# Mutating a minibinder against a mussel fibrinogen-domain protein

The target is a fibrinogen C-terminal domain-containing protein from Mytilus galloprovincialis, possibly just one domain of it: MPYADSIGNLQPRDCSDLPPCTKSGVFTIYPDESNTLTVYCDMCTNGGGWTVIQRRIDDSVDFYKYWNDYKSGFGNVSGNHWLGNDNLHILTRARNYVIRFELKDFADNTAYAEYQSFHVANEASNYKVTFSTYTGTAGSMNNLWDMHLKSRILVN

The starting design is a 66-residue minibinder: MTPLEQAYDVIKNPEKYDEEIPLKELIKLFKKPYSIEELMAIVLYINVKYPDEVEQTIYLKKDKKQ

Computed backbone of the complex, before any changes:
Amino acid sequence: MPYADSIGNLQPRDCSDLPPCTKSGVFTIYPDESNTLTVYCDMCTNGGGWTVIQRRIDDSVDFYKYWNDYKSGFGNVSGNHWLGNDNLHILTRARNYVIRFELKDFADNTAYAEYQSFHVANEASNYKVTFSTYTGTAGSMNNLWDMHLKSRILVN
Amino acid sequence: MTPLEQAYDVIKNPEKYDEEIPLKELIKLFKKPYSIEELMAIVLYINVKYPDEVEQTIYLKKDKKQ
Repeated sequence: MPYADSIGNLQPRDCSDLPPCTKSGVFTIYPDESNTLTVYCDMCTNGGGWTVIQRRIDDSVDFYKYWNDYKSGFGNVSGNHWLGNDNLHILTRARNYVIRFELKDFADNTAYAEYQSFHVANEASNYKVTFSTYTGTAGSMNNLWDMHLKSRILVN
Repeated sequence: MTPLEQAYDVIKNPEKYDEEIPLKELIKLFKKPYSIEELMAIVLYINVKYPDEVEQTIYLKKDKKQ
């Protein structure tokens, strides 16, 4: 049975705690008693309740960043941004998550990938990612990806 | 080298590599199942090399199977 403070308007733990019919936008969430985050909630895609951790819609934010920027996050949650690896750890230690990747080009071609049981470890563990069941339209092209990158690296 | 480190190396060292990976080839790679680390490398490369041509979003939603 959901509790008022876990589903209520006062302290949603993530975007899935917002009421149905809530419009997508920027919200404050409370993953645990010690942490607050400002995030974009996608309440429309695939049943809604999605907490956005990365969004790339134009070139106004440079994603060529290093460890400390990926650790703390960068950009603007209402637009292009990375939420931050510390924040991903906070979220994924508190609840179990499905992670979803979406790509859309300007010709409306789309692809997605979903992984269940997504977790991000702390910085001392180098933010190690673990996951389980894959679903989606993204393919298994390890050989092609490896060949493409390895052939370029091996030339050097 | 992890896939993300490889993506960074391609981005940082363009003189080591004769050509960029074309966006149409990256979309094909994206359309096949990968380890999450490999998928993140593709995402990074697109975000850096093709910022005006592709929208990308990564989401979390509470897993109801628990």

The site spans target strands around Trp50–Gln54 and Tyr97–Asp105, along with loops and helices bearing Phe63, Tyr64, Trp145 and Arg152. The binder meets it with three helices and a strand. None of these designs has been made or assayed, so every structure and outcome is computed.

Each round mutates the binder and compares it with the reference, the best design so far.

## Round 1: Tyr59→His and Leu60→Asn

Problem: What follows from Tyr59→His and Leu60→Asn, neighbors in the binder's strand?

Solution: The pair is predicted to impair binding severely and is dropped. In the reference, Tyr59 hydrogen-bonds to target Asp42 and Glu102, while Leu60 nestles among target Ile53, Leu91, Tyr97, Ile99 and Phe118. The variant cannot be placed reliably. Histidine may fall short of the acids, and polar asparagine probably suits the oily pocket poorly, but their effects are not separated.

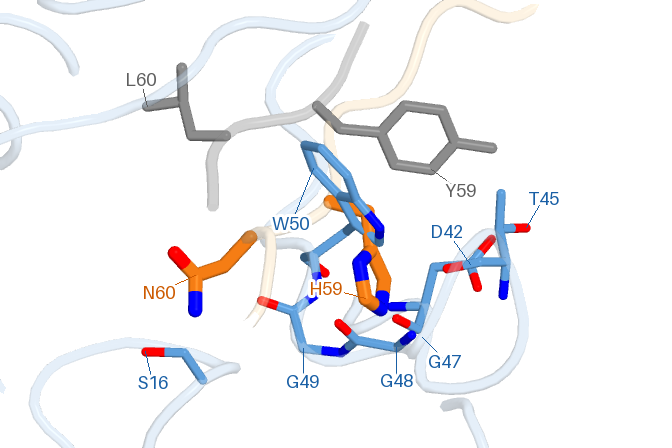
Tyr59→His and Leu60→Asn overlaid on the earlier pose near target Asp42 and Trp50, with old side chains gray, new ones orange and target residues blue. Dashes in these pictures mark polar contacts in a single prediction; only those that persist from model to model count as bonds in the text.

## Round 2: Ile42→Lys

Problem: How does Ile42→Lys, which adds a charge to helix 3, fare?

Solution: Predicted binding is essentially unchanged, and the reference stays. Ile42 rests against target Trp145, whereas lysine finds no lasting partner. Binder Leu23 gains contacts around target Leu103 as binder Lys12 leaves target Tyr64, so losses and gains may cancel.

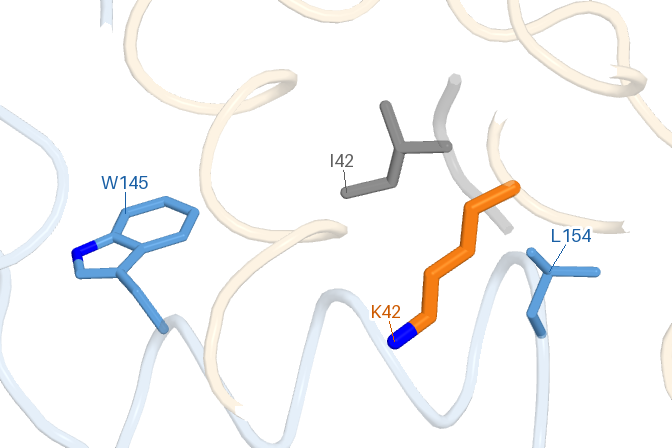
Ile42→Lys beside target Trp145 and Leu154.

## Round 3: Ile42→Pro and Val54→Ala

Problem: What happens with Ile42→Pro in helix 3 and Val54→Ala in the following loop?

Solution: The combination is computed to be unfavorable and is set aside. Proline still meets target Trp145, but alanine only grazes target Leu103, where valine sits snugly, and the binder shifts. Either the shorter side chain or proline's tendency to distort helices could be responsible.

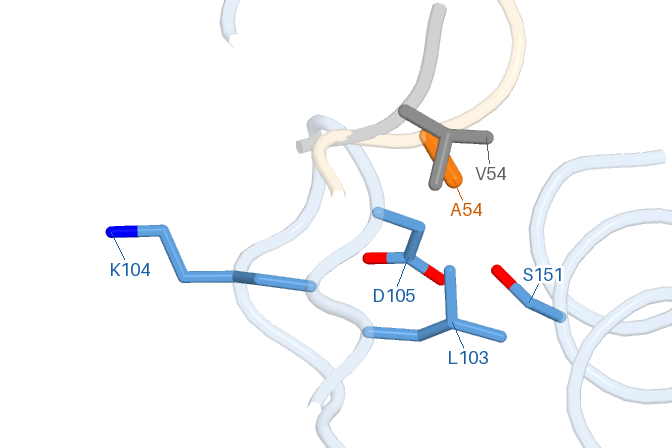
Val54→Ala with target Leu103, Lys104 and Asp105.

## Round 4: Tyr34→Leu and Lys61→Pro

Problem: Tyr34→Leu alters the loop before helix 3, and Lys61→Pro the strand. What results?

Solution: Together they are predicted to diminish binding sharply, so neither is kept. Tyr34 merely brushes target Trp145, but Lys61 pairs its backbone with target Val98 and hydrogen-bonds to target Gly48. No dependable arrangement emerges for the variant. Proline lacks the amide hydrogen used in strand pairing, making it the likelier, though unproven, cause.

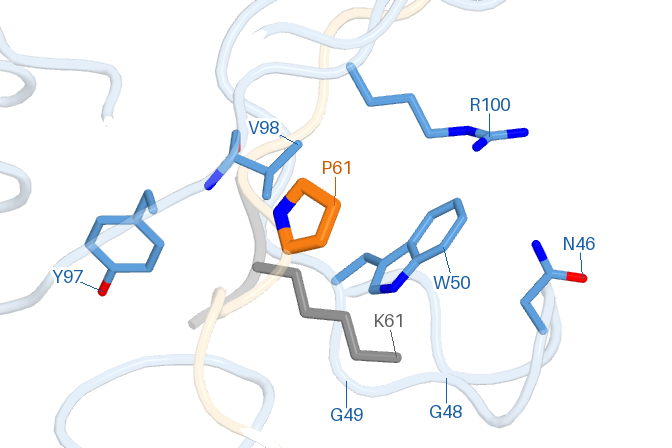
Lys61→Pro near target Gly48, Trp50 and Val98.

## Round 5: Ile21→Pro

Problem: What does Ile21→Pro do near the start of helix 2?

Solution: It is computed to be neutral and is not adopted. Isoleucine's contact with target His148 disappears, while binder Ile27 reaches target Trp145 and binder Glu53 forms a salt bridge with target Arg152. These may compensate, and a helix's first turn often tolerates proline.

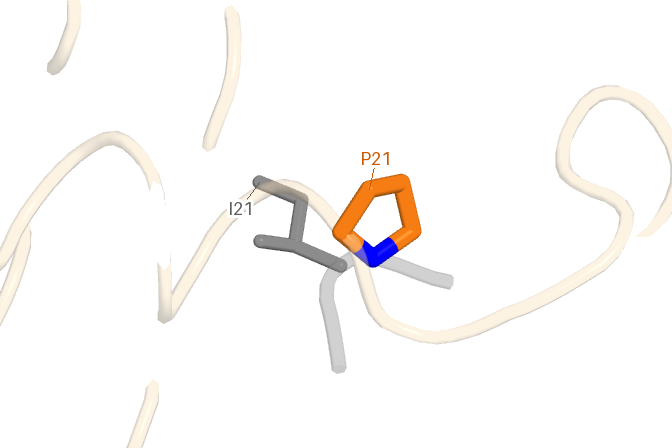
Ile21→Pro, with the old binder overlaid on the new pose and no target residue near enough to draw.

## Round 6: Pro51→Lys and Gln56→Leu

Problem: How do Pro51→Lys, in the loop after helix 3, and Gln56→Leu, in the strand, compare with the reference?

Solution: They are predicted to improve binding, and both enter the reference. Position 51 keeps its backbone hydrogen bond to target Arg56. Gln56 pairs with the backbone of that arginine, whereas Leu56 bonds through its backbone to target Gln54 and lies against it and target Leu103. Binder Pro33 also gains target Phe131. Added nonpolar contact plausibly helps, though neither mutation is tried alone.

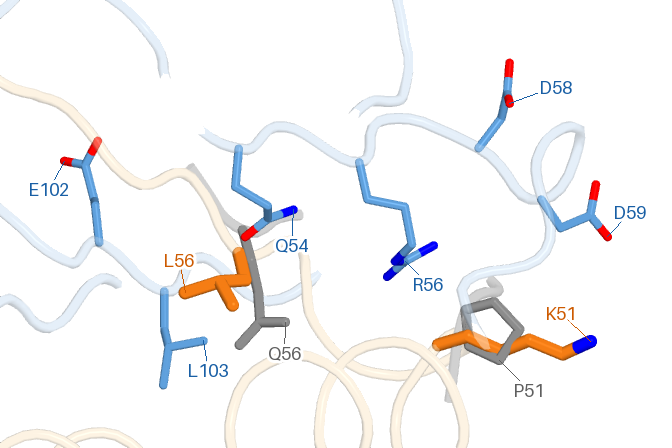
Gln56→Leu and Pro51→Lys with target Gln54, Arg56, Asp59 and Leu103.

## Round 7: Phe30→Val

Problem: Phe30→Val shrinks a side chain in helix 2. What is the effect?

Solution: Binding is predicted to hold about level, and phenylalanine stays. Both residues contact target Phe101 and make a backbone hydrogen bond to target Tyr115, suggesting that the ring is dispensable in this reference.

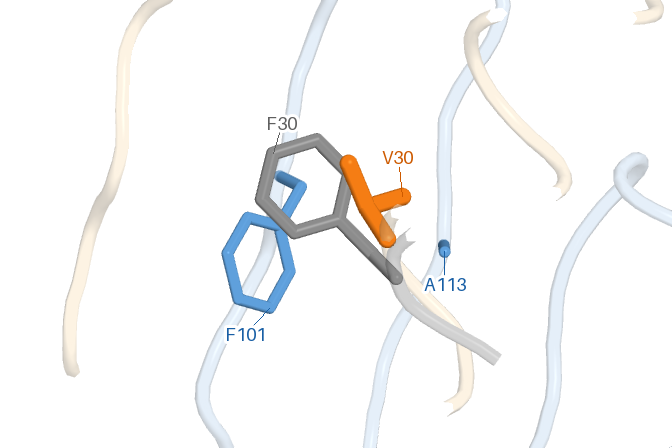
Phe30→Val beside target Phe101 and Ala113.

## Round 8: Lys28→Pro and Leu29→Asp

Problem: What comes of Lys28→Pro and Leu29→Asp, both in helix 2?

Solution: The pair is computed to make little difference and is not retained. Lys28 touches target Ala138 and Leu29 touches target Leu149, while neither replacement holds a contact. Nearby binder residues lose contacts too, although binder Glu19 gains target Arg152. The contacts do not explain why these losses cost so little.

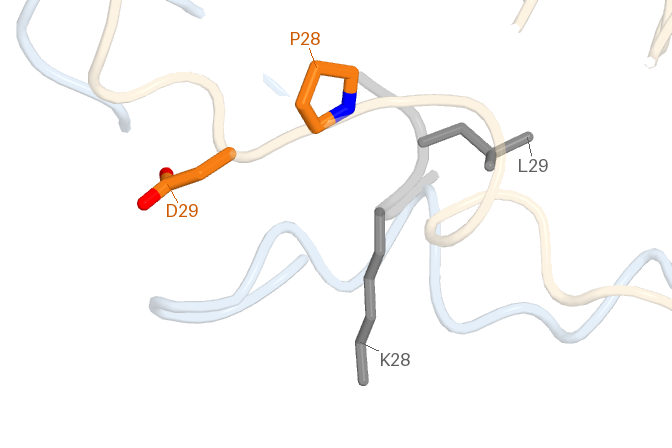
Lys28→Pro and Leu29→Asp, with the old binder superimposed on the new pose and no target residue within drawing range.

## Round 9: Tyr34→Arg and Leu39→Ala

Problem: How does the design respond to Tyr34→Arg in the loop and Leu39→Ala in helix 3?

Solution: These mutations are predicted to diminish binding, and the reference stands. Position 34 goes from skimming target Val129 to no stable contact. Leu39 sits against target Trp82 and Phe101, but alanine only brushes target Tyr115. The binder moves, and its Tyr8 loses the target's Tyr64 loop. Uncovering the aromatic patch is a plausible cause, though arginine may contribute.

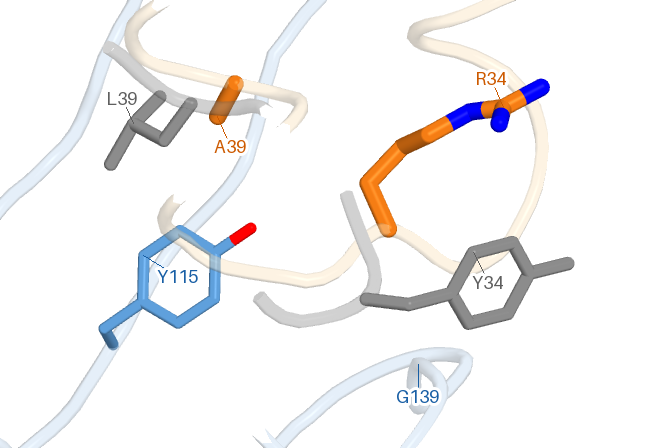
Tyr34→Arg and Leu39→Ala near target Tyr115 and Gly139, with the old binder overlaid on the new pose.

## Round 10: Lys65→Arg

Problem: What does Lys65→Arg do in the binder's tail?

Solution: No appreciable change in binding is predicted, so lysine remains. A glancing contact with target Asn96 becomes one with target Gln116, as might be expected for a peripheral swap that preserves charge.

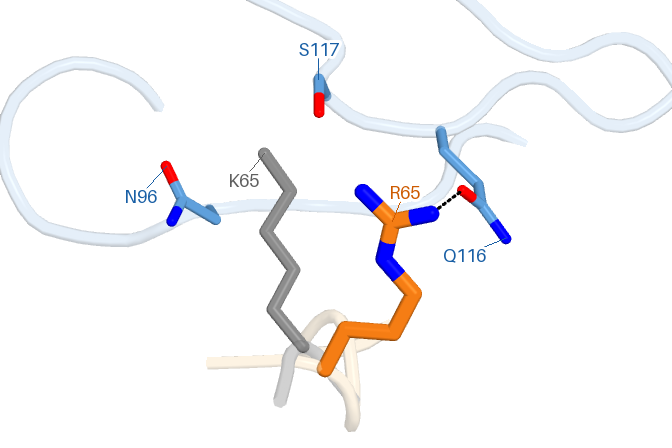
Lys65→Arg with target Asn96, Gln116 and Ser117.

## Round 11: Leu23→Ile

Problem: Leu23→Ile moves a side-chain branch in helix 2. How does it fare?

Solution: The mutation is computed to be favorable and joins the reference. Leucine only grazes target Asp105, and isoleucine has no persistent target partner, so the contacts leave this gain unexplained.

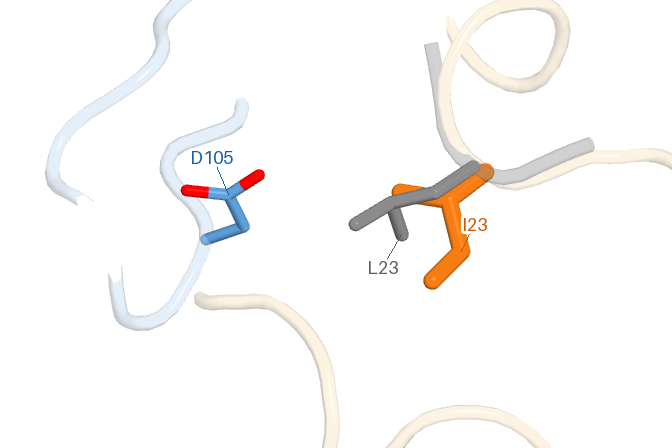
Leu23→Ile near target Asp105.

## Round 12: Ile36→Leu

Problem: What follows from Ile36→Leu, early in helix 3?

Solution: The swap is computed to be roughly neutral and is not carried forward. Both side chains contact target Asn85, Tyr127 and Val129. Leucine trades target Trp67 for Leu88 and adds a backbone hydrogen bond with target Tyr127. The pocket appears to accept either isomer.

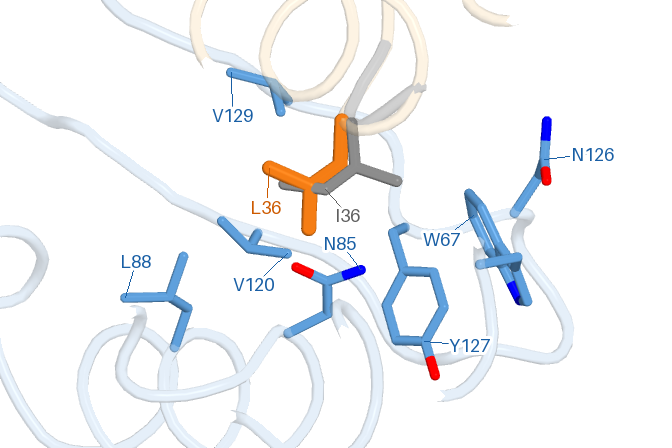
Ile36→Leu among target Trp67, Asn85, Leu88, Tyr127 and Val129.

## Round 13: Ile27→Trp

Problem: What happens when Ile27→Trp places a large ring system in helix 2?

Solution: Tryptophan is predicted to impair binding, and isoleucine stays. Ile27 fits against target Phe101, Leu103, Ala111, Tyr112, Ala113 and Ala138. Tryptophan keeps only Phe101 of these and reaches target Trp145, while binder Leu44 loses target Tyr70. The ring seems too bulky to sit where isoleucine does.

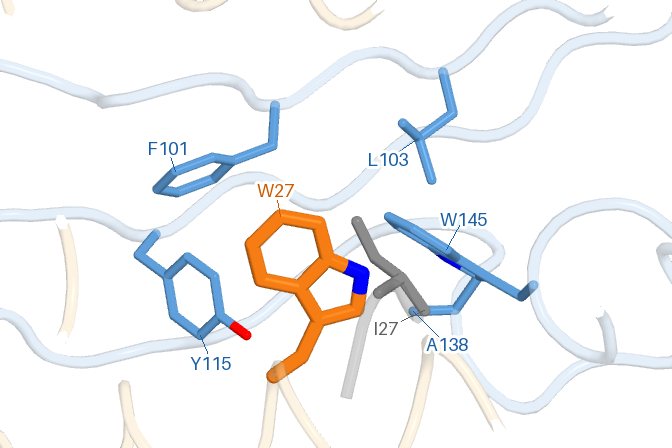
Ile27→Trp with target Phe101, Leu103 and Trp145, the old binder superimposed on the new pose.

## Round 14: Ile36→Trp and Leu56→Lys

Problem: What is the effect of Ile36→Trp in helix 3 together with Leu56→Lys in the strand?

Solution: The pair is computed to be strongly unfavorable and is discarded. In the reference, Ile36 occupies the pocket by target Trp67 and Tyr127, and Leu56 covers target Gln54 and Leu103. The variant has no trustworthy placement. Crowding by tryptophan, burial of lysine's charge, or both could account for this.

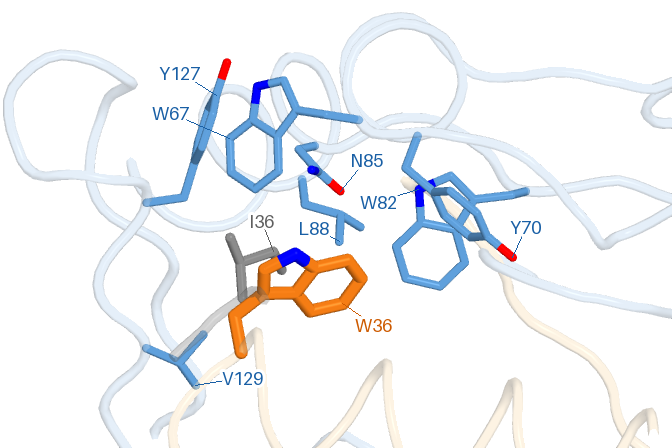
Ile36→Trp overlaid on the earlier pose, among target Trp67, Tyr70, Trp82 and Tyr127.

## Round 15: Ile27→Tyr

Problem: How does Ile27→Tyr, with one ring and a hydroxyl, fare in helix 2?

Solution: It is predicted to diminish binding, leaving the reference in place. Tyrosine contacts target Ala111, Thr137 and Ala138 but gives up isoleucine's hold on target Phe101 and Leu103. As with tryptophan, a flat ring apparently matches this patch less well than a compact, branched side chain.

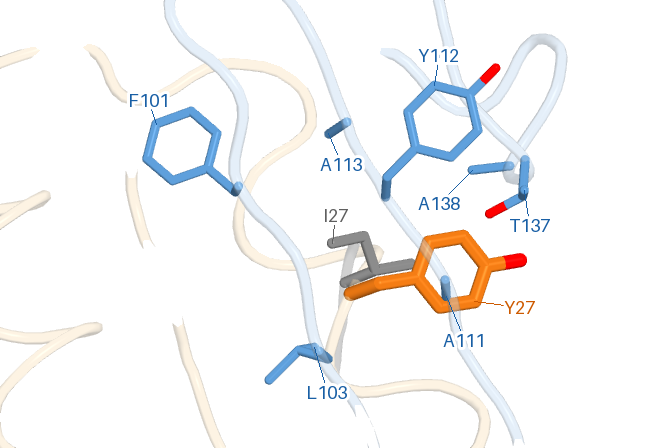
Ile27→Tyr near target Phe101, Leu103, Ala111, Thr137 and Ala138.

## Round 16: Ile27→Asp

Problem: Ile27→Asp puts a small acid at the same position. What results?

Solution: Aspartate is computed to be unfavorable and is not kept. It hydrogen-bonds to target Trp145 but leaves isoleucine's largely nonpolar patch, and binder Phe30 loses target Phe101 and Tyr115. Taken with the aromatic variants, this suggests that both shape and hydrophobicity matter here.

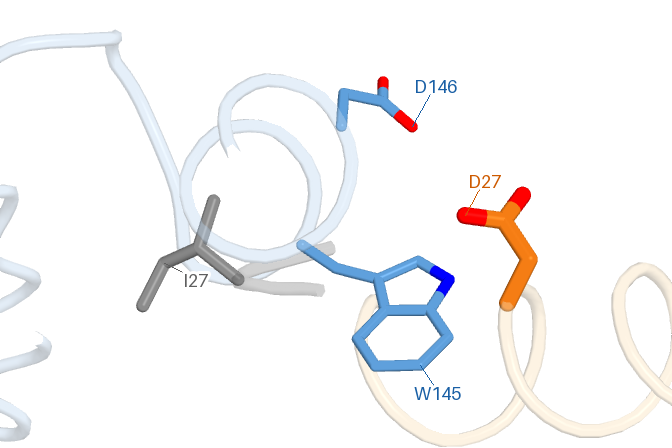
Ile27→Asp beside target Trp145 and Asp146, with the old binder overlaid on the new pose.

## Round 17: Pro33→Leu and Glu38→Ile

Problem: What comes of Pro33→Leu, in the loop after helix 2, with Glu38→Ile in helix 3?

Solution: The pair is predicted to boost binding greatly, and the variant becomes the reference. Pro33 touches target Phe131, whereas leucine settles against target Phe101 and Tyr115. Position 38 holds no target contact before or after. Helix 2 also changes partners: binder Ile23 gains target His148 and binder Leu26 gains target Trp145, while binder Ile27 leaves target Phe101, Leu103 and Ala111. Leucine may cover the aromatic patch better, and Ile38 may act within the binder, but the credit cannot be divided.

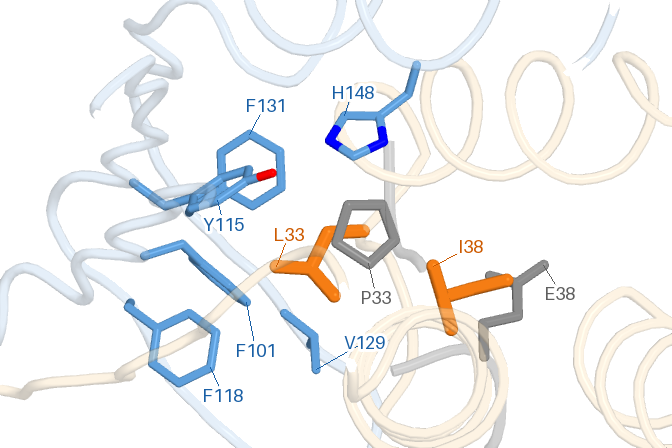
Pro33→Leu and Glu38→Ile with target Phe101, Tyr115 and Phe131.

## Round 18: Asn47→Trp and Ile58→Ser

Problem: How does the design respond to Asn47→Trp in helix 3 and Ile58→Ser in the strand?

Solution: These mutations are predicted to impair binding heavily, and both are dropped. Tryptophan stays against target Arg56 and Phe63 but lacks asparagine's hydrogen bonds to target Gln54 and Arg56. Serine preserves the strand pairing and adds a hydrogen bond to target Gln54, yet loses target Ile99. The binder shifts, shedding contacts with target His148 and Arg152. Lost polar bonds and a less well filled hydrophobic site could each contribute.

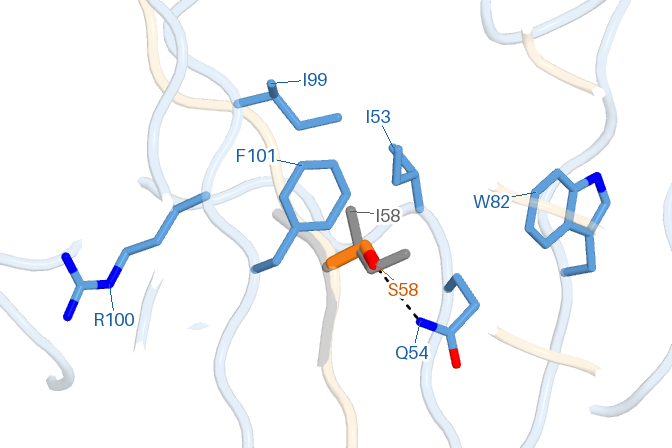
Ile58→Ser among target Ile53, Gln54, Ile99 and Phe101.

## The final design

The best design is the reference from round 17, carrying Leu23→Ile, Pro33→Leu, Glu38→Ile, Pro51→Lys and Gln56→Leu: MTPLEQAYDVIKNPEKYDEEIPIKELIKLFKKLYSIEILMAIVLYINVKYKDEVELTIYLKKDKKQ

Together these mutations are predicted to improve binding greatly over the start, and the interface is modelled with confidence.

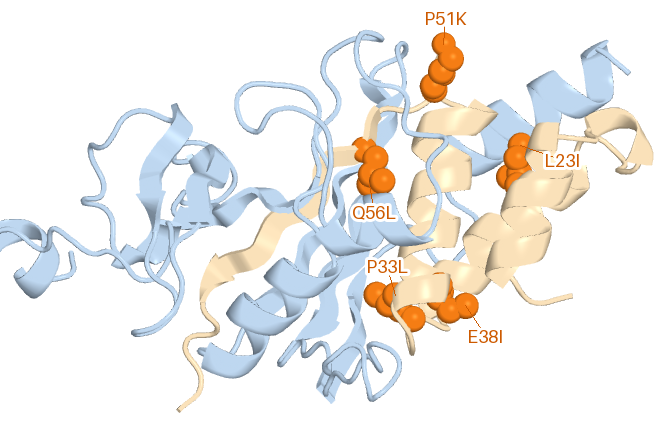
The whole final complex, with the target pale blue, the binder pale orange and side chains that differ from the start as orange spheres.

## What this target wants from a binder

The predictions favor a binder strand, around positions 55–61, whose backbone pairs with the target strands on either side. Its preferred side chains are hydrophobic Leu56, Ile58 and Leu60, plus Tyr59 reaching target Asp42.

They also favor medium-sized aliphatic residues against the target's aromatic surfaces: binder Leu33 and Leu39 near target Phe101, and isoleucine or leucine at binder position 36. At binder position 27, isoleucine outperforms both rings and the acid, although its partners later change. Binder Asn47 supplies hydrogen bonds to target Gln54 and Arg56. Binder positions 21, 28, 29, 30, 42 and 65 each tolerate a substitution in the reference of the time.

The predictions argue against proline within the strand, polar or charged replacements for its hydrophobic residues, tryptophan at positions 36 and 47, and trimming Leu39 or Val54 to alanine. These cautions, like the gains at positions 33 and 56, come from paired mutations, so each individual assignment remains an inference.